# Reading a Mixed Surface: Nanobody Edits Against a Nucleotidyltransferase Family Protein

Some protein surfaces ask for one kind of chemistry. This one asks for several at once. Leucine, phenylalanine and isoleucine side chains offer greasy ground, but acidic residues sit close by, and an arginine lies among them. A binder has to cover the nonpolar parts without burying charge against them, and it has to place its own charges opposite the right partners.

The target is a nucleotidyltransferase family protein from Desulfovibrionaceae, and the binder is a nanobody. Every structure and every binding effect described here was computed; none was measured in a laboratory.

Target sequence: MKPSVRLKTHRVEVERILRKYPMISNVRVFGSVSRNEDMEGSDLDLYVDAAPGTTLFHLGGLREELAALLGVSIDIVTSGTNLHGIMKANLEHDMRPL

Starting nanobody: QVQLVETGGGLVQAGGSLRLSCVASGGTLSDYDIGWFRQAPGKERDFVAGIIGRDGSTYYQDSVKGRFTISRDNAKNTVYLQMNSLKPEDTAVYYCKANGRDYDRGGRVYSVWGRGTLVTVSS

Structure prediction before any mutation:
């Protein structure tokens, strides 16, 4: 199953996992899922806000829990990360609420 | 990119101590949040202790607080886990994990695992 279908099917469980990470908020999708171009084997790309004090353990833990739940590869980018050029433009164009 | 190698595992009697080492290569250790995880037979891999790359802050699972100490030597690019007052319940394969960002891919969060080192605590 492609990531977009898995996300829809498991929405309640995804929200339960997200509540475990209150320092991480405003979760949005980008990339192929956001463009309705995802296929079986596609990544699920997430763009998130991270409160001050959020560690890579929090972000890595969230990534791993969502990957286990959904059975797909998860990528996480935080809003405070310096992005350049075409990558920043593509993210801003594609980004959608979860 | 970064590679991790764990050493220092072995057989020890209950009440004893071991020091595990996680040597990083292909990256600077302070750029990563580094953790120790363990997996006992038939169980999921569990967090044990972690150290934050940028500020050196440490975190511990409750069951190991006061017994285990995570530390870092940046000159040797190595993270240590000092394990004291070992119990049979601490028997597991111990894994080192690095969490970092790939700035060539937009700062995407990624993880690297070592191959693990076996710790056996006999009663």
């Amino acid at each position: 199953m492609k990531p977009s279908v898995r996300l829809k099917t498991h929405r309640v469980e995804v929200e339960r996992i997200l509540r475990k990470y209150p320092m991480i908020s405003n979760v949005r999708v980008f990339g192929s899922v956001s463009r309705n171009e995802d296929m079986e084997g596609s990544d699920l790309d997430l763009y998130v806000d991270a409160a001050p004090g959020t560690t890579l353990f929090h972000l890595g833990g969230l990534r791993e829990e969502l990957a286990a739940l959904l059975g797909v590869s998860i990528d996480i980018v935080t809003s405070g990360t310096n992005l350049h050029g075409i990558m920043k433009a593509n993210l801003e164009h594609d980004m959608r609420p979860l | 990119q970064v590679q991790l190698v764990e050493t220092g595992g072995g057989l020890v009697q209950a009440g004893g101590s071991l020091r595990l080492s996680c040597v990083a290569s292909g990256g600077t250790l302070s750029d990563y949040d580094i953790g120790w995880f363990r997996q006992a037979p038939g169980k999921e891999r569990d967090f044990v202790a972690g150290i934050i790359g940028r500020d050196g802050s440490t975190y511990y699972q409750d069951s190991v607080k006061g017994r285990f100490t995570i530390s870092r030597d940046n000159a040797k690019n190595t993270v240590y886990l000092q394990m004291n007052s070992l119990k049979p319940e601490d028997t597991a394969v111990y894994y080192c994990k690095a969490n970092g960002r790939d700035y060539d891919r937009g700062g995407r969060v990624y993880s690297v695992w070592g191959r693990g080192t076996l710790v056996t605590v006999s009663s």

Residues are numbered sequentially along each chain shown, not by an antibody numbering scheme.

On the target, one helix supplies Leu56, Phe57, Leu59, Arg63 and Glu64. Strands add Asp45, Asp75, Ile76 and Val77, and loops add Phe30, Thr55 and Thr81. In the starting model, the nanobody's CDR1 residue Asp33 hydrogen-bonded through its side chain to the backbone of Leu56, and CDR2 residue Ile52 lay against Thr55 and Phe57. CDR3 did most of the rest: Lys97 paired with Glu64, Arg105 with Asp75, and Arg108 with Asp45 and Asp75.

## CDR3 facing Leu56 and Ile76

The first candidate carried p.Asn99Asp/p.Val109Leu, both in CDR3. Together they were predicted to weaken binding. In the reference, Asn99 rested on target Leu56, while Val109 covered Leu59 and Ile76 and shared a backbone-to-backbone hydrogen bond with Ile76. The model did not place either new side chain firmly enough to interpret, so the contacts do not explain the drop, and neither edit can be singled out. The reference stayed as it was.

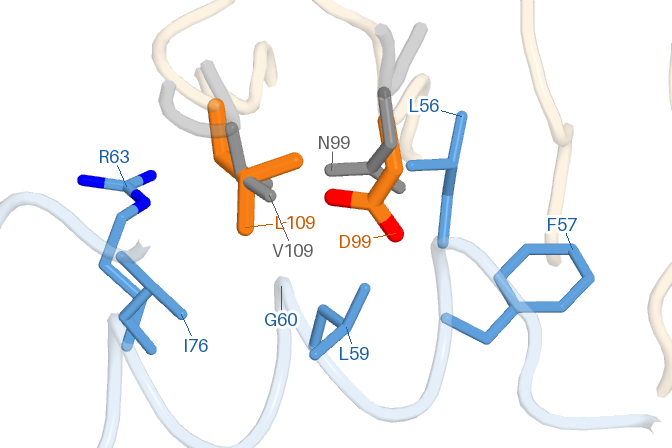
Close-up of p.Asn99Asp/p.Val109Leu, with the old side chains in gray, the new ones in orange and target residues including Leu56, Leu59, Arg63 and Ile76 in blue. The close-ups each come from a single predicted structure, whose polar contacts are dashed; the description keeps to bonds found in a majority of the models.

The next candidate carried p.Gly100Arg, also in CDR3. It was predicted to be strongly damaging. Gly100 made only slight contact with target Leu56. The modelled position of Arg100 was too uncertain to read, but a long, charged side chain is probably a poor match for a nonpolar leucine. The starting design remained the reference.

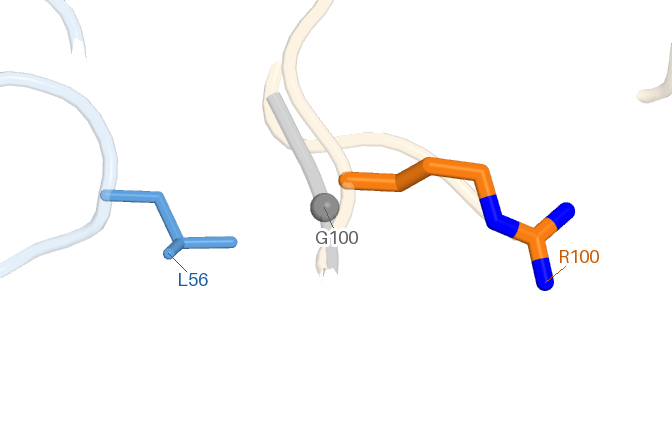
Close-up of p.Gly100Arg beside target Leu56.

Then came p.Asn99Asp/p.Arg101Leu, again in CDR3. The pair was predicted to strengthen binding and became the new reference. Asp99 reached both Leu56 and Phe57, where Asn99 had met Leu56 alone. Arg101 had touched Leu56 and hydrogen-bonded to Thr78 and Thr81; Leu101 gave up those hydrogen bonds and kept Leu56. Elsewhere, binder Trp113 gained contact with Glu64, and Arg108 lost Phe30. A nonpolar leucine plausibly suits Leu56 better than a charged arginine does, but the edits arrived together and the gain cannot be divided between them.

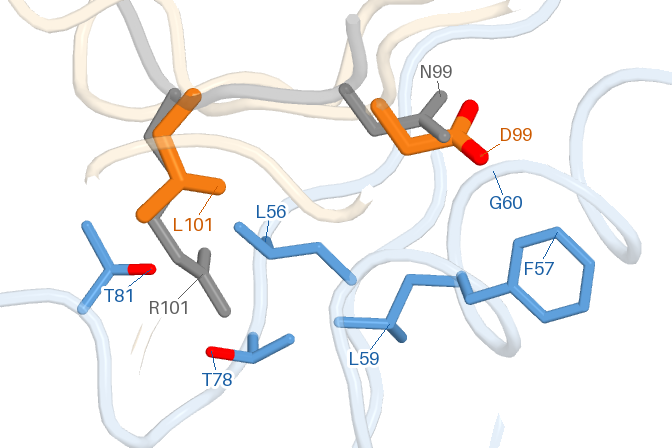
Close-up of p.Asn99Asp/p.Arg101Leu with target residues including Leu56, Phe57, Thr78 and Thr81.

On that reference, a candidate combined p.Gly100Arg/p.Val109Leu. The pair was predicted to be tolerated, with binding about level, and it was not carried forward. Arg100 still made only slight contact with Leu56. Leu109 kept Leu59 and the backbone link to Ile76, added Leu56 and Arg63, and hydrogen-bonded to Arg63 through its own backbone. Against that, Asp33 lost its hydrogen bond to the backbone of Leu56, and Lys97 came near the like-charged Arg63. These gains and losses may have roughly cancelled.

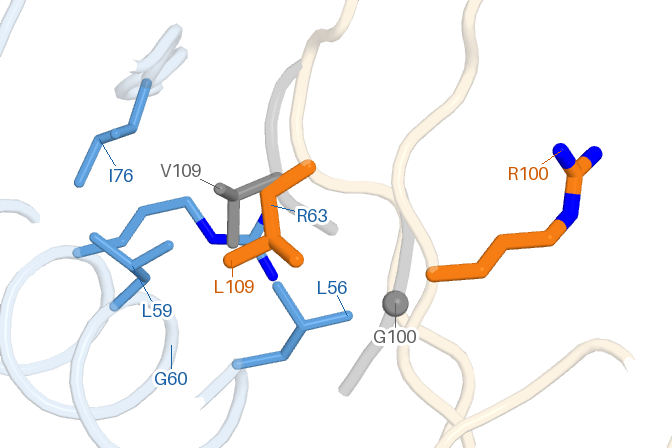
Close-up of p.Gly100Arg/p.Val109Leu with target residues including Leu56, Leu59, Arg63 and Ile76.

The next candidate carried p.Val109Leu alone. By itself, the edit was predicted to weaken binding greatly, and the reference did not change. Oddly, Leu109 kept everything Val109 had, including Leu59, Ile76 and the backbone hydrogen bond, and added contact with Leu56 and Arg63. Arg108 also regained Phe30. The listed contacts do not account for the loss.

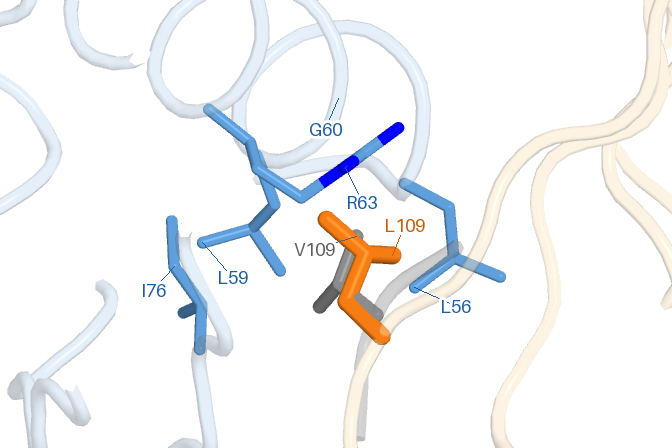
Close-up of p.Val109Leu with target residues including Leu56, Leu59, Arg63 and Ile76.

## Around Arg63

One position along, a candidate carried p.Tyr110Ile. It was predicted to improve binding and became the new reference, now holding Asp99, Leu101 and Ile110. Tyr110 had brushed target Arg63, and Ile110 made no lasting contact with the target at all. What changed was next door: Val109 now lay against Arg63 as well as Leu59 and Ile76. The benefit may therefore be indirect, with the smaller, nonaromatic residue leaving its neighbor better placed.

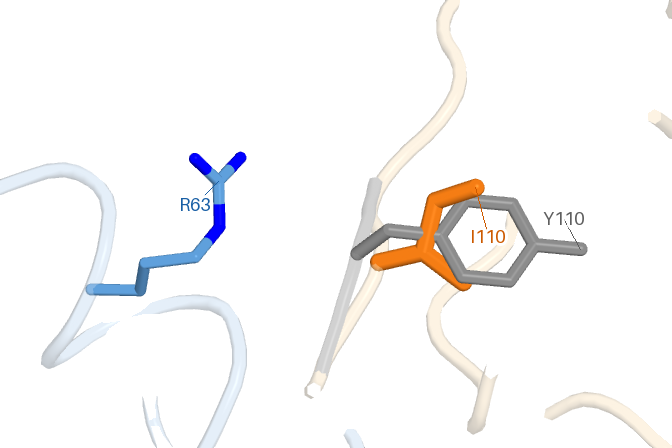
Close-up of p.Tyr110Ile beside target Arg63.

On this reference, p.Gly100Arg was modelled alone. It was predicted to impair binding severely, and the reference stood. Arg100 again met Leu56 only lightly. Phe47 gained contact with Phe57, and Tyr59 with Thr55, but Asp33 lost its hydrogen bond to the backbone of Phe57, Asp99 lost Phe57, and Val109 lost Arg63. The arginine's charge found no partner of its own, which may be why it did not repay those losses.

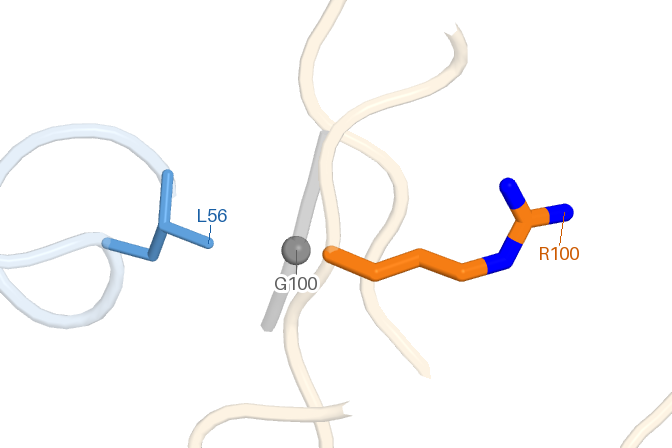
Close-up of p.Gly100Arg beside target Leu56.

The following candidate paired a CDR2 edit with a CDR3 edit, p.Arg54Ile/p.Val109Leu. Together they were predicted to be highly damaging, and the design was set aside. Neither Arg54 nor Ile54 held any lasting contact with the target. Leu109 kept Leu59, Arg63 and the backbone bond to Ile76, but its side chain no longer lay against Ile76. Arg108 gained Phe30, while Asp33 and Asp99 both lost their contacts with Phe57. The lost nonpolar contact at Ile76 may have contributed.

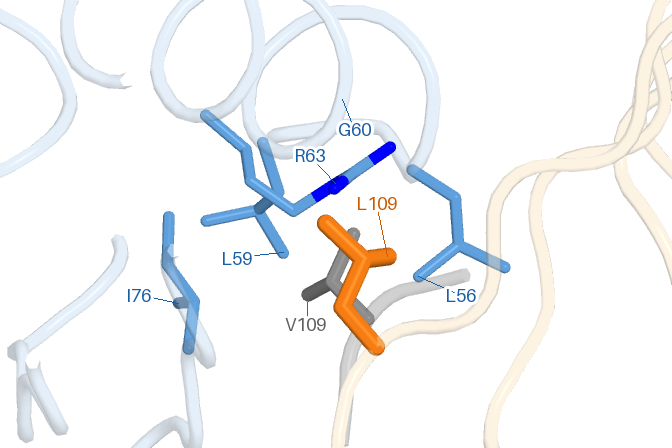
Close-up of the p.Val109Leu edit with target residues including Leu56, Leu59, Arg63 and Ile76.

The next candidate kept Arg54 and carried only p.Val109Leu. It, too, was predicted to weaken binding greatly, so the reference held. Leu109 again lost side-chain contact with Ile76, and Asp33 and Asp99 again lost Phe57. The leucine was thus enough for a large predicted loss without any change in CDR2.

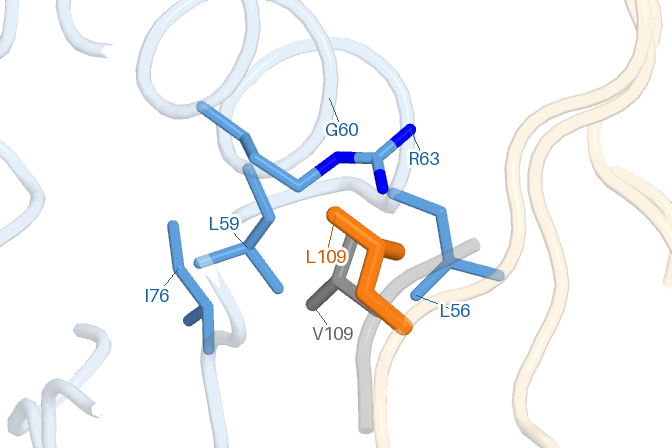
Close-up of p.Val109Leu with target residues including Leu59, Arg63 and Ile76.

Further along CDR3, a candidate carried p.Ser111Tyr. It was predicted to weaken binding, though less drastically, and was not adopted. Ser111 had lightly touched Gly60, Arg63 and Glu64. Tyr111 settled more fully against Arg63 and Glu64, and the backbone of Val109 gained a hydrogen bond to Arg63. On contacts alone this looks like a gain, so the structure leaves the result unexplained.

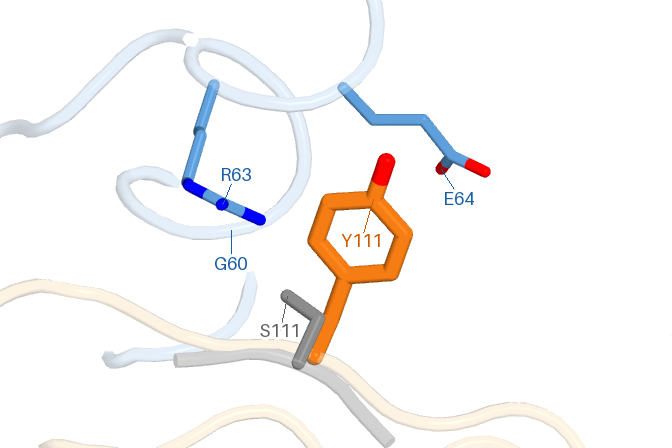
Close-up of p.Ser111Tyr with target Gly60, Arg63 and Glu64.

## CDR1 and CDR2 alongside CDR3

In CDR1, a candidate carried p.Asp31Glu. It was predicted to be tolerated, with binding essentially unchanged, and the reference was kept. Both the aspartate and the glutamate only grazed target Leu56. The edit preserves the negative charge and adds a little length at a spot with little contact, which fits the flat outcome.

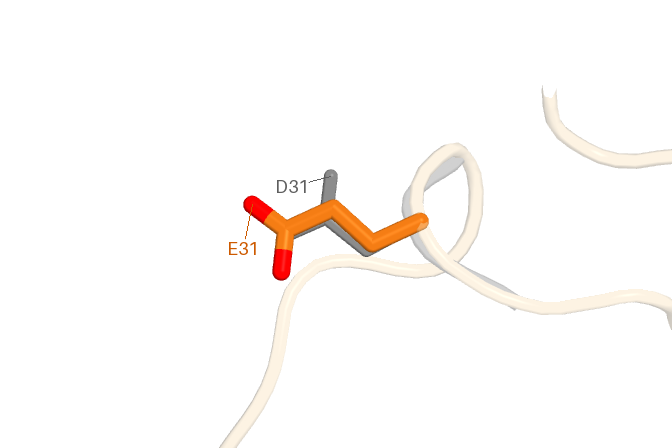
Close-up of p.Asp31Glu, with no target residue near enough to be drawn.

Another candidate joined a CDR2 edit to a CDR3 edit, p.Gly53Ser/p.Val109Leu. The combination was predicted to be severely damaging and went no further. Position 53 had no lasting contact with the target as glycine or as serine. Leu109 kept Leu59, Arg63 and the backbone hydrogen bond to Ile76, but lost side-chain contact with Ile76. That matches the leucine-only result on this reference, and the serine's own effect cannot be separated.

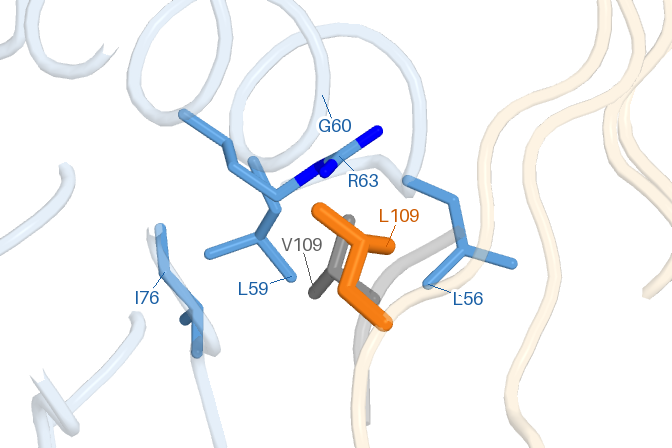
Close-up of the p.Val109Leu edit with target residues including Leu59, Arg63 and Ile76.

Back in CDR1, a candidate carried p.Asp33Pro/p.Ile34Leu. The two were predicted to impair binding greatly, leaving the reference in place. Asp33 had rested on Leu56 and Phe57 while its side chain hydrogen-bonded to the backbone of both; Ile34 had only lightly met Phe57. The new residues could not be placed reliably. Still, proline's side chain has no hydrogen-bonding group, so the loss of those bonds is a likely part of the cost.

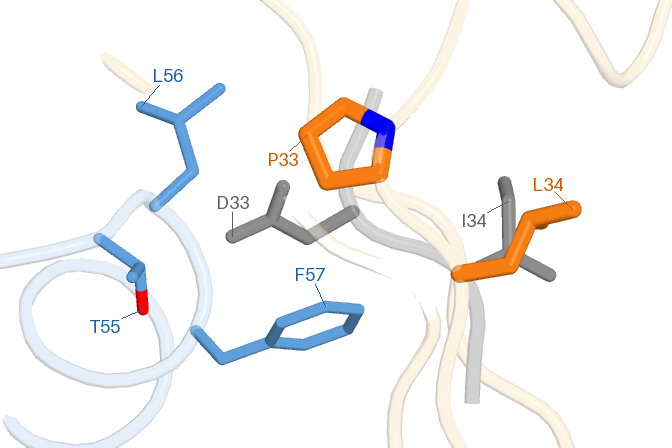
Close-up of p.Asp33Pro/p.Ile34Leu with target Thr55, Leu56 and Phe57.

The pair p.Gly100Arg/p.Val109Leu then appeared on the current reference. Here it was predicted to weaken binding, whereas on the earlier reference it had come out level. Leu109 gained Leu56 and a hydrogen bond from its backbone to Arg63, but lost side-chain contact with Ile76. Phe47 reached Phe57 and Tyr59 reached Thr55. Asp33, however, lost its hydrogen bonds to both Leu56 and Phe57, Asp99 lost Phe57, and Glu44 approached the like-charged Glu65. The lost hydrogen bonds may outweigh the new contacts, and the reference stayed.

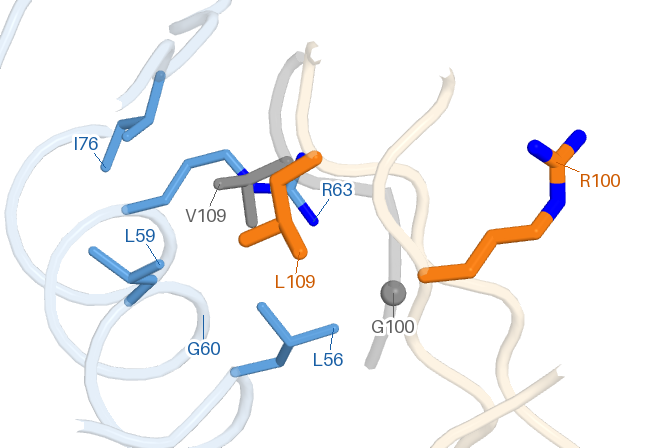
Close-up of p.Gly100Arg/p.Val109Leu with target residues including Leu56, Leu59, Arg63 and Ile76.

## Where the loops share Leu56 and Phe57

At position 99 in CDR3, a candidate carried p.Asp99Glu. It was predicted to be highly damaging and was not kept. Glu99 still lay against Leu56 and Phe57, but it also came close to target Glu64, and two negative charges repel. Asp33 lost its hydrogen bond to Phe57, and Val109 lost Arg63. The longer acid probably carried its charge too near Glu64.

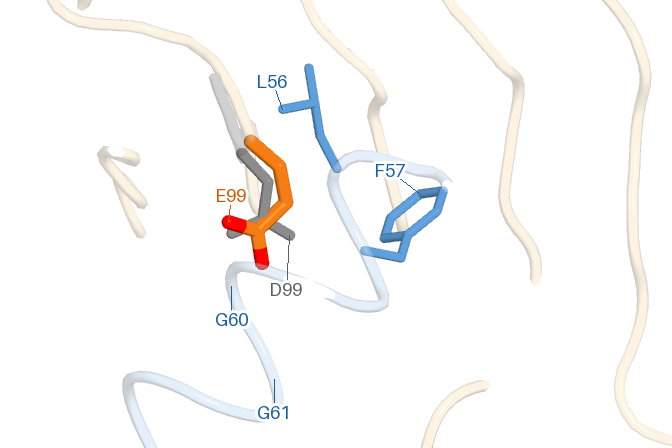
Close-up of p.Asp99Glu with target residues including Leu56 and Phe57.

The next candidate placed arginines in CDR1 and CDR3 with p.Tyr32Arg/p.Gly107Arg. Together they were predicted to weaken binding greatly, and the reference was unchanged. Position 32 met Leu56 only lightly before and after. Gly107 had slight contact with Ile76, Val77 and Thr81; Arg107 lay against Thr81 and hydrogen-bonded to it. Val109 lost Arg63, but that alone hardly explains so large a drop, and the two arginines cannot be told apart.

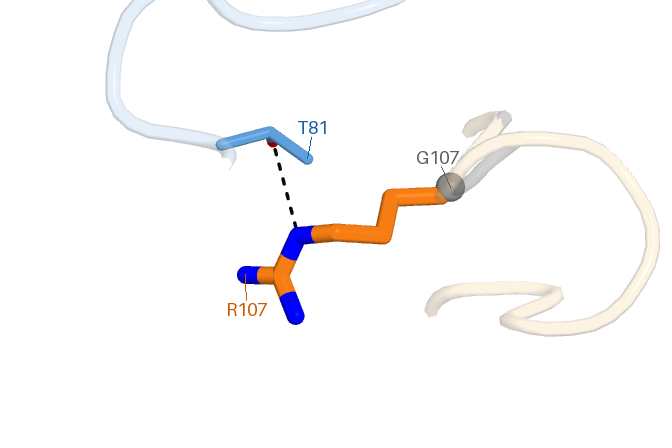
Close-up of the p.Gly107Arg edit beside target Thr81.

Position 109 returned with p.Val109Phe. This edit was predicted to be severely damaging and was dropped. Phe109 spread over Leu56, Leu59, Gly60 and Arg63 and kept the backbone hydrogen bond to Ile76, but its side chain left Ile76. Arg105 lost its salt bridge with Asp75, and Trp113 lost its hydrogen bond to Glu64. The bulkier aromatic ring may have gained nonpolar contact at the expense of these polar ones.

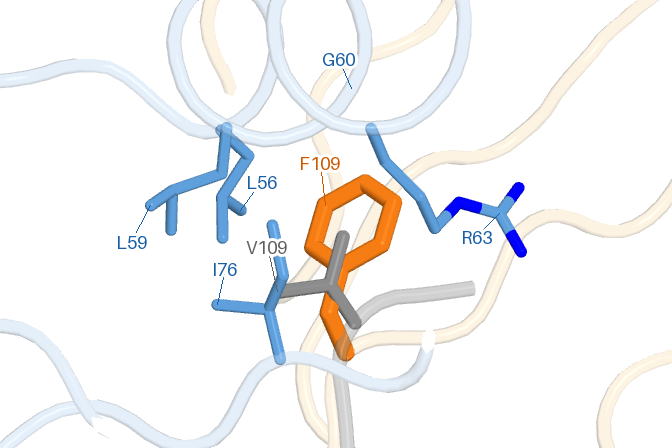
Close-up of p.Val109Phe with target residues including Leu56, Leu59, Arg63 and Ile76.

In CDR1, a candidate carried p.Asp33Tyr. It was predicted to impair binding greatly, and the reference held. Asp33's contacts with Leu56 and Phe57 were at stake again, and the model did not settle on a dependable position for Tyr33. Tyrosine is much larger and lacks aspartate's negative charge, so it probably could not stand in for the small acid.

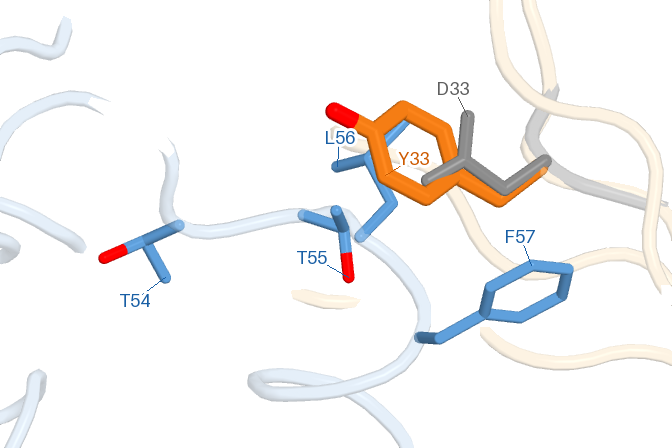
Close-up of p.Asp33Tyr, with the variant laid onto the earlier design's pose, near target residues including Leu56 and Phe57.

A further candidate carried p.Arg54Ile/p.Gly100Arg, in CDR2 and CDR3. The pair was predicted to be strongly damaging and was not carried forward. Arg54 had no lasting contact to lose, and Gly100 had only its slight one with Leu56. Neither new side chain was placed with confidence. Arg100 alone had already brought a large predicted loss on this reference, so Ile54 need not have added to it.

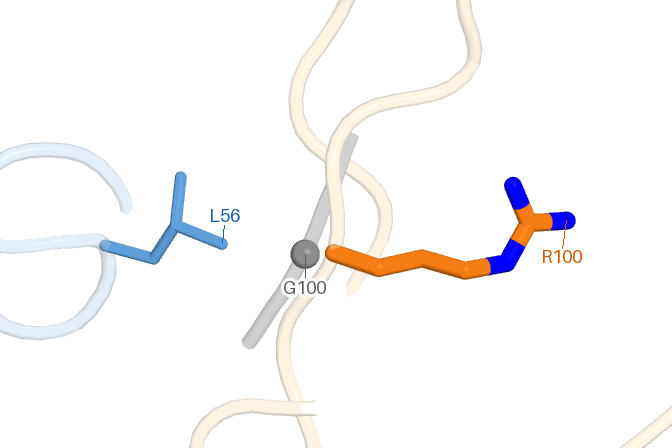
Close-up of the p.Gly100Arg edit beside target Leu56.

## The best design and what the site favors

That was the last candidate. The best design is therefore the reference carrying p.Asn99Asp/p.Arg101Leu/p.Tyr110Ile, predicted to bind far more strongly than the starting nanobody. Its modelled interface deserves moderate confidence.

Best design: QVQLVETGGGLVQAGGSLRLSCVASGGTLSDYDIGWFRQAPGKERDFVAGIIGRDGSTYYQDSVKGRFTISRDNAKNTVYLQMNSLKPEDTAVYYCKADGLDYDRGGRVISVWGRGTLVTVSS

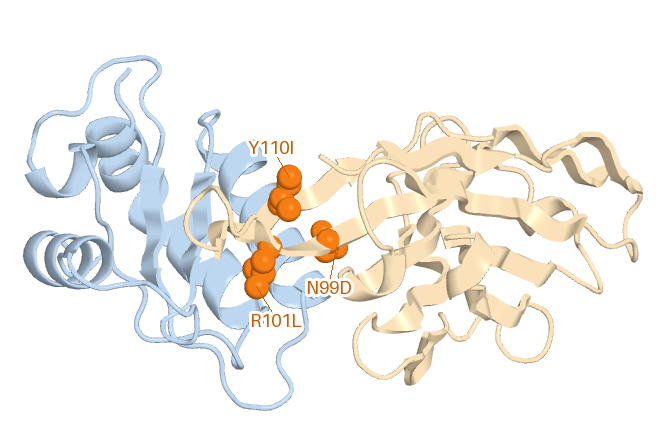
The whole final complex, with the target in pale blue, the binder in pale orange and the side chains that differ from the start as orange spheres.

The predictions favor a small acid at binder position 33, where aspartate can hydrogen-bond to the backbone of target Leu56 and Phe57. Both replacements there were costly, although proline came with a second edit. Position 109 favors valine, which covers Leu59, Arg63 and Ile76. Leucine or phenylalanine never helped, even when they touched more of the target. Leucine came out level only once, alongside Arg100 on an earlier reference.

Position 100 favors glycine, since arginine brought no improvement in any setting. At position 99, aspartate is clearly preferred to glutamate, which came near Glu64. Its advantage over asparagine is less certain, because it was carried forward together with Leu101. That leucine offers a nonpolar match for Leu56, with the same doubt about credit. Isoleucine was preferred to tyrosine at position 110 without needing contact of its own, and serine to tyrosine at 111. Position 31 accepted either acid.

Charge pairing also frames the modelled interface: Lys97 with Glu64, and Arg105 and Arg108 with Asp75. These three residues were never edited, so their importance is an inference from the contacts. The same holds for Ile52 against Thr55 and Phe57, and for Trp113 beside Glu64.

What the predictions advise against is bulk at 109, arginine at 100 and extra negative charge near Glu64. They also warn against counting contacts as proof of progress: several larger side chains touched more of the target and were still predicted to bind less well.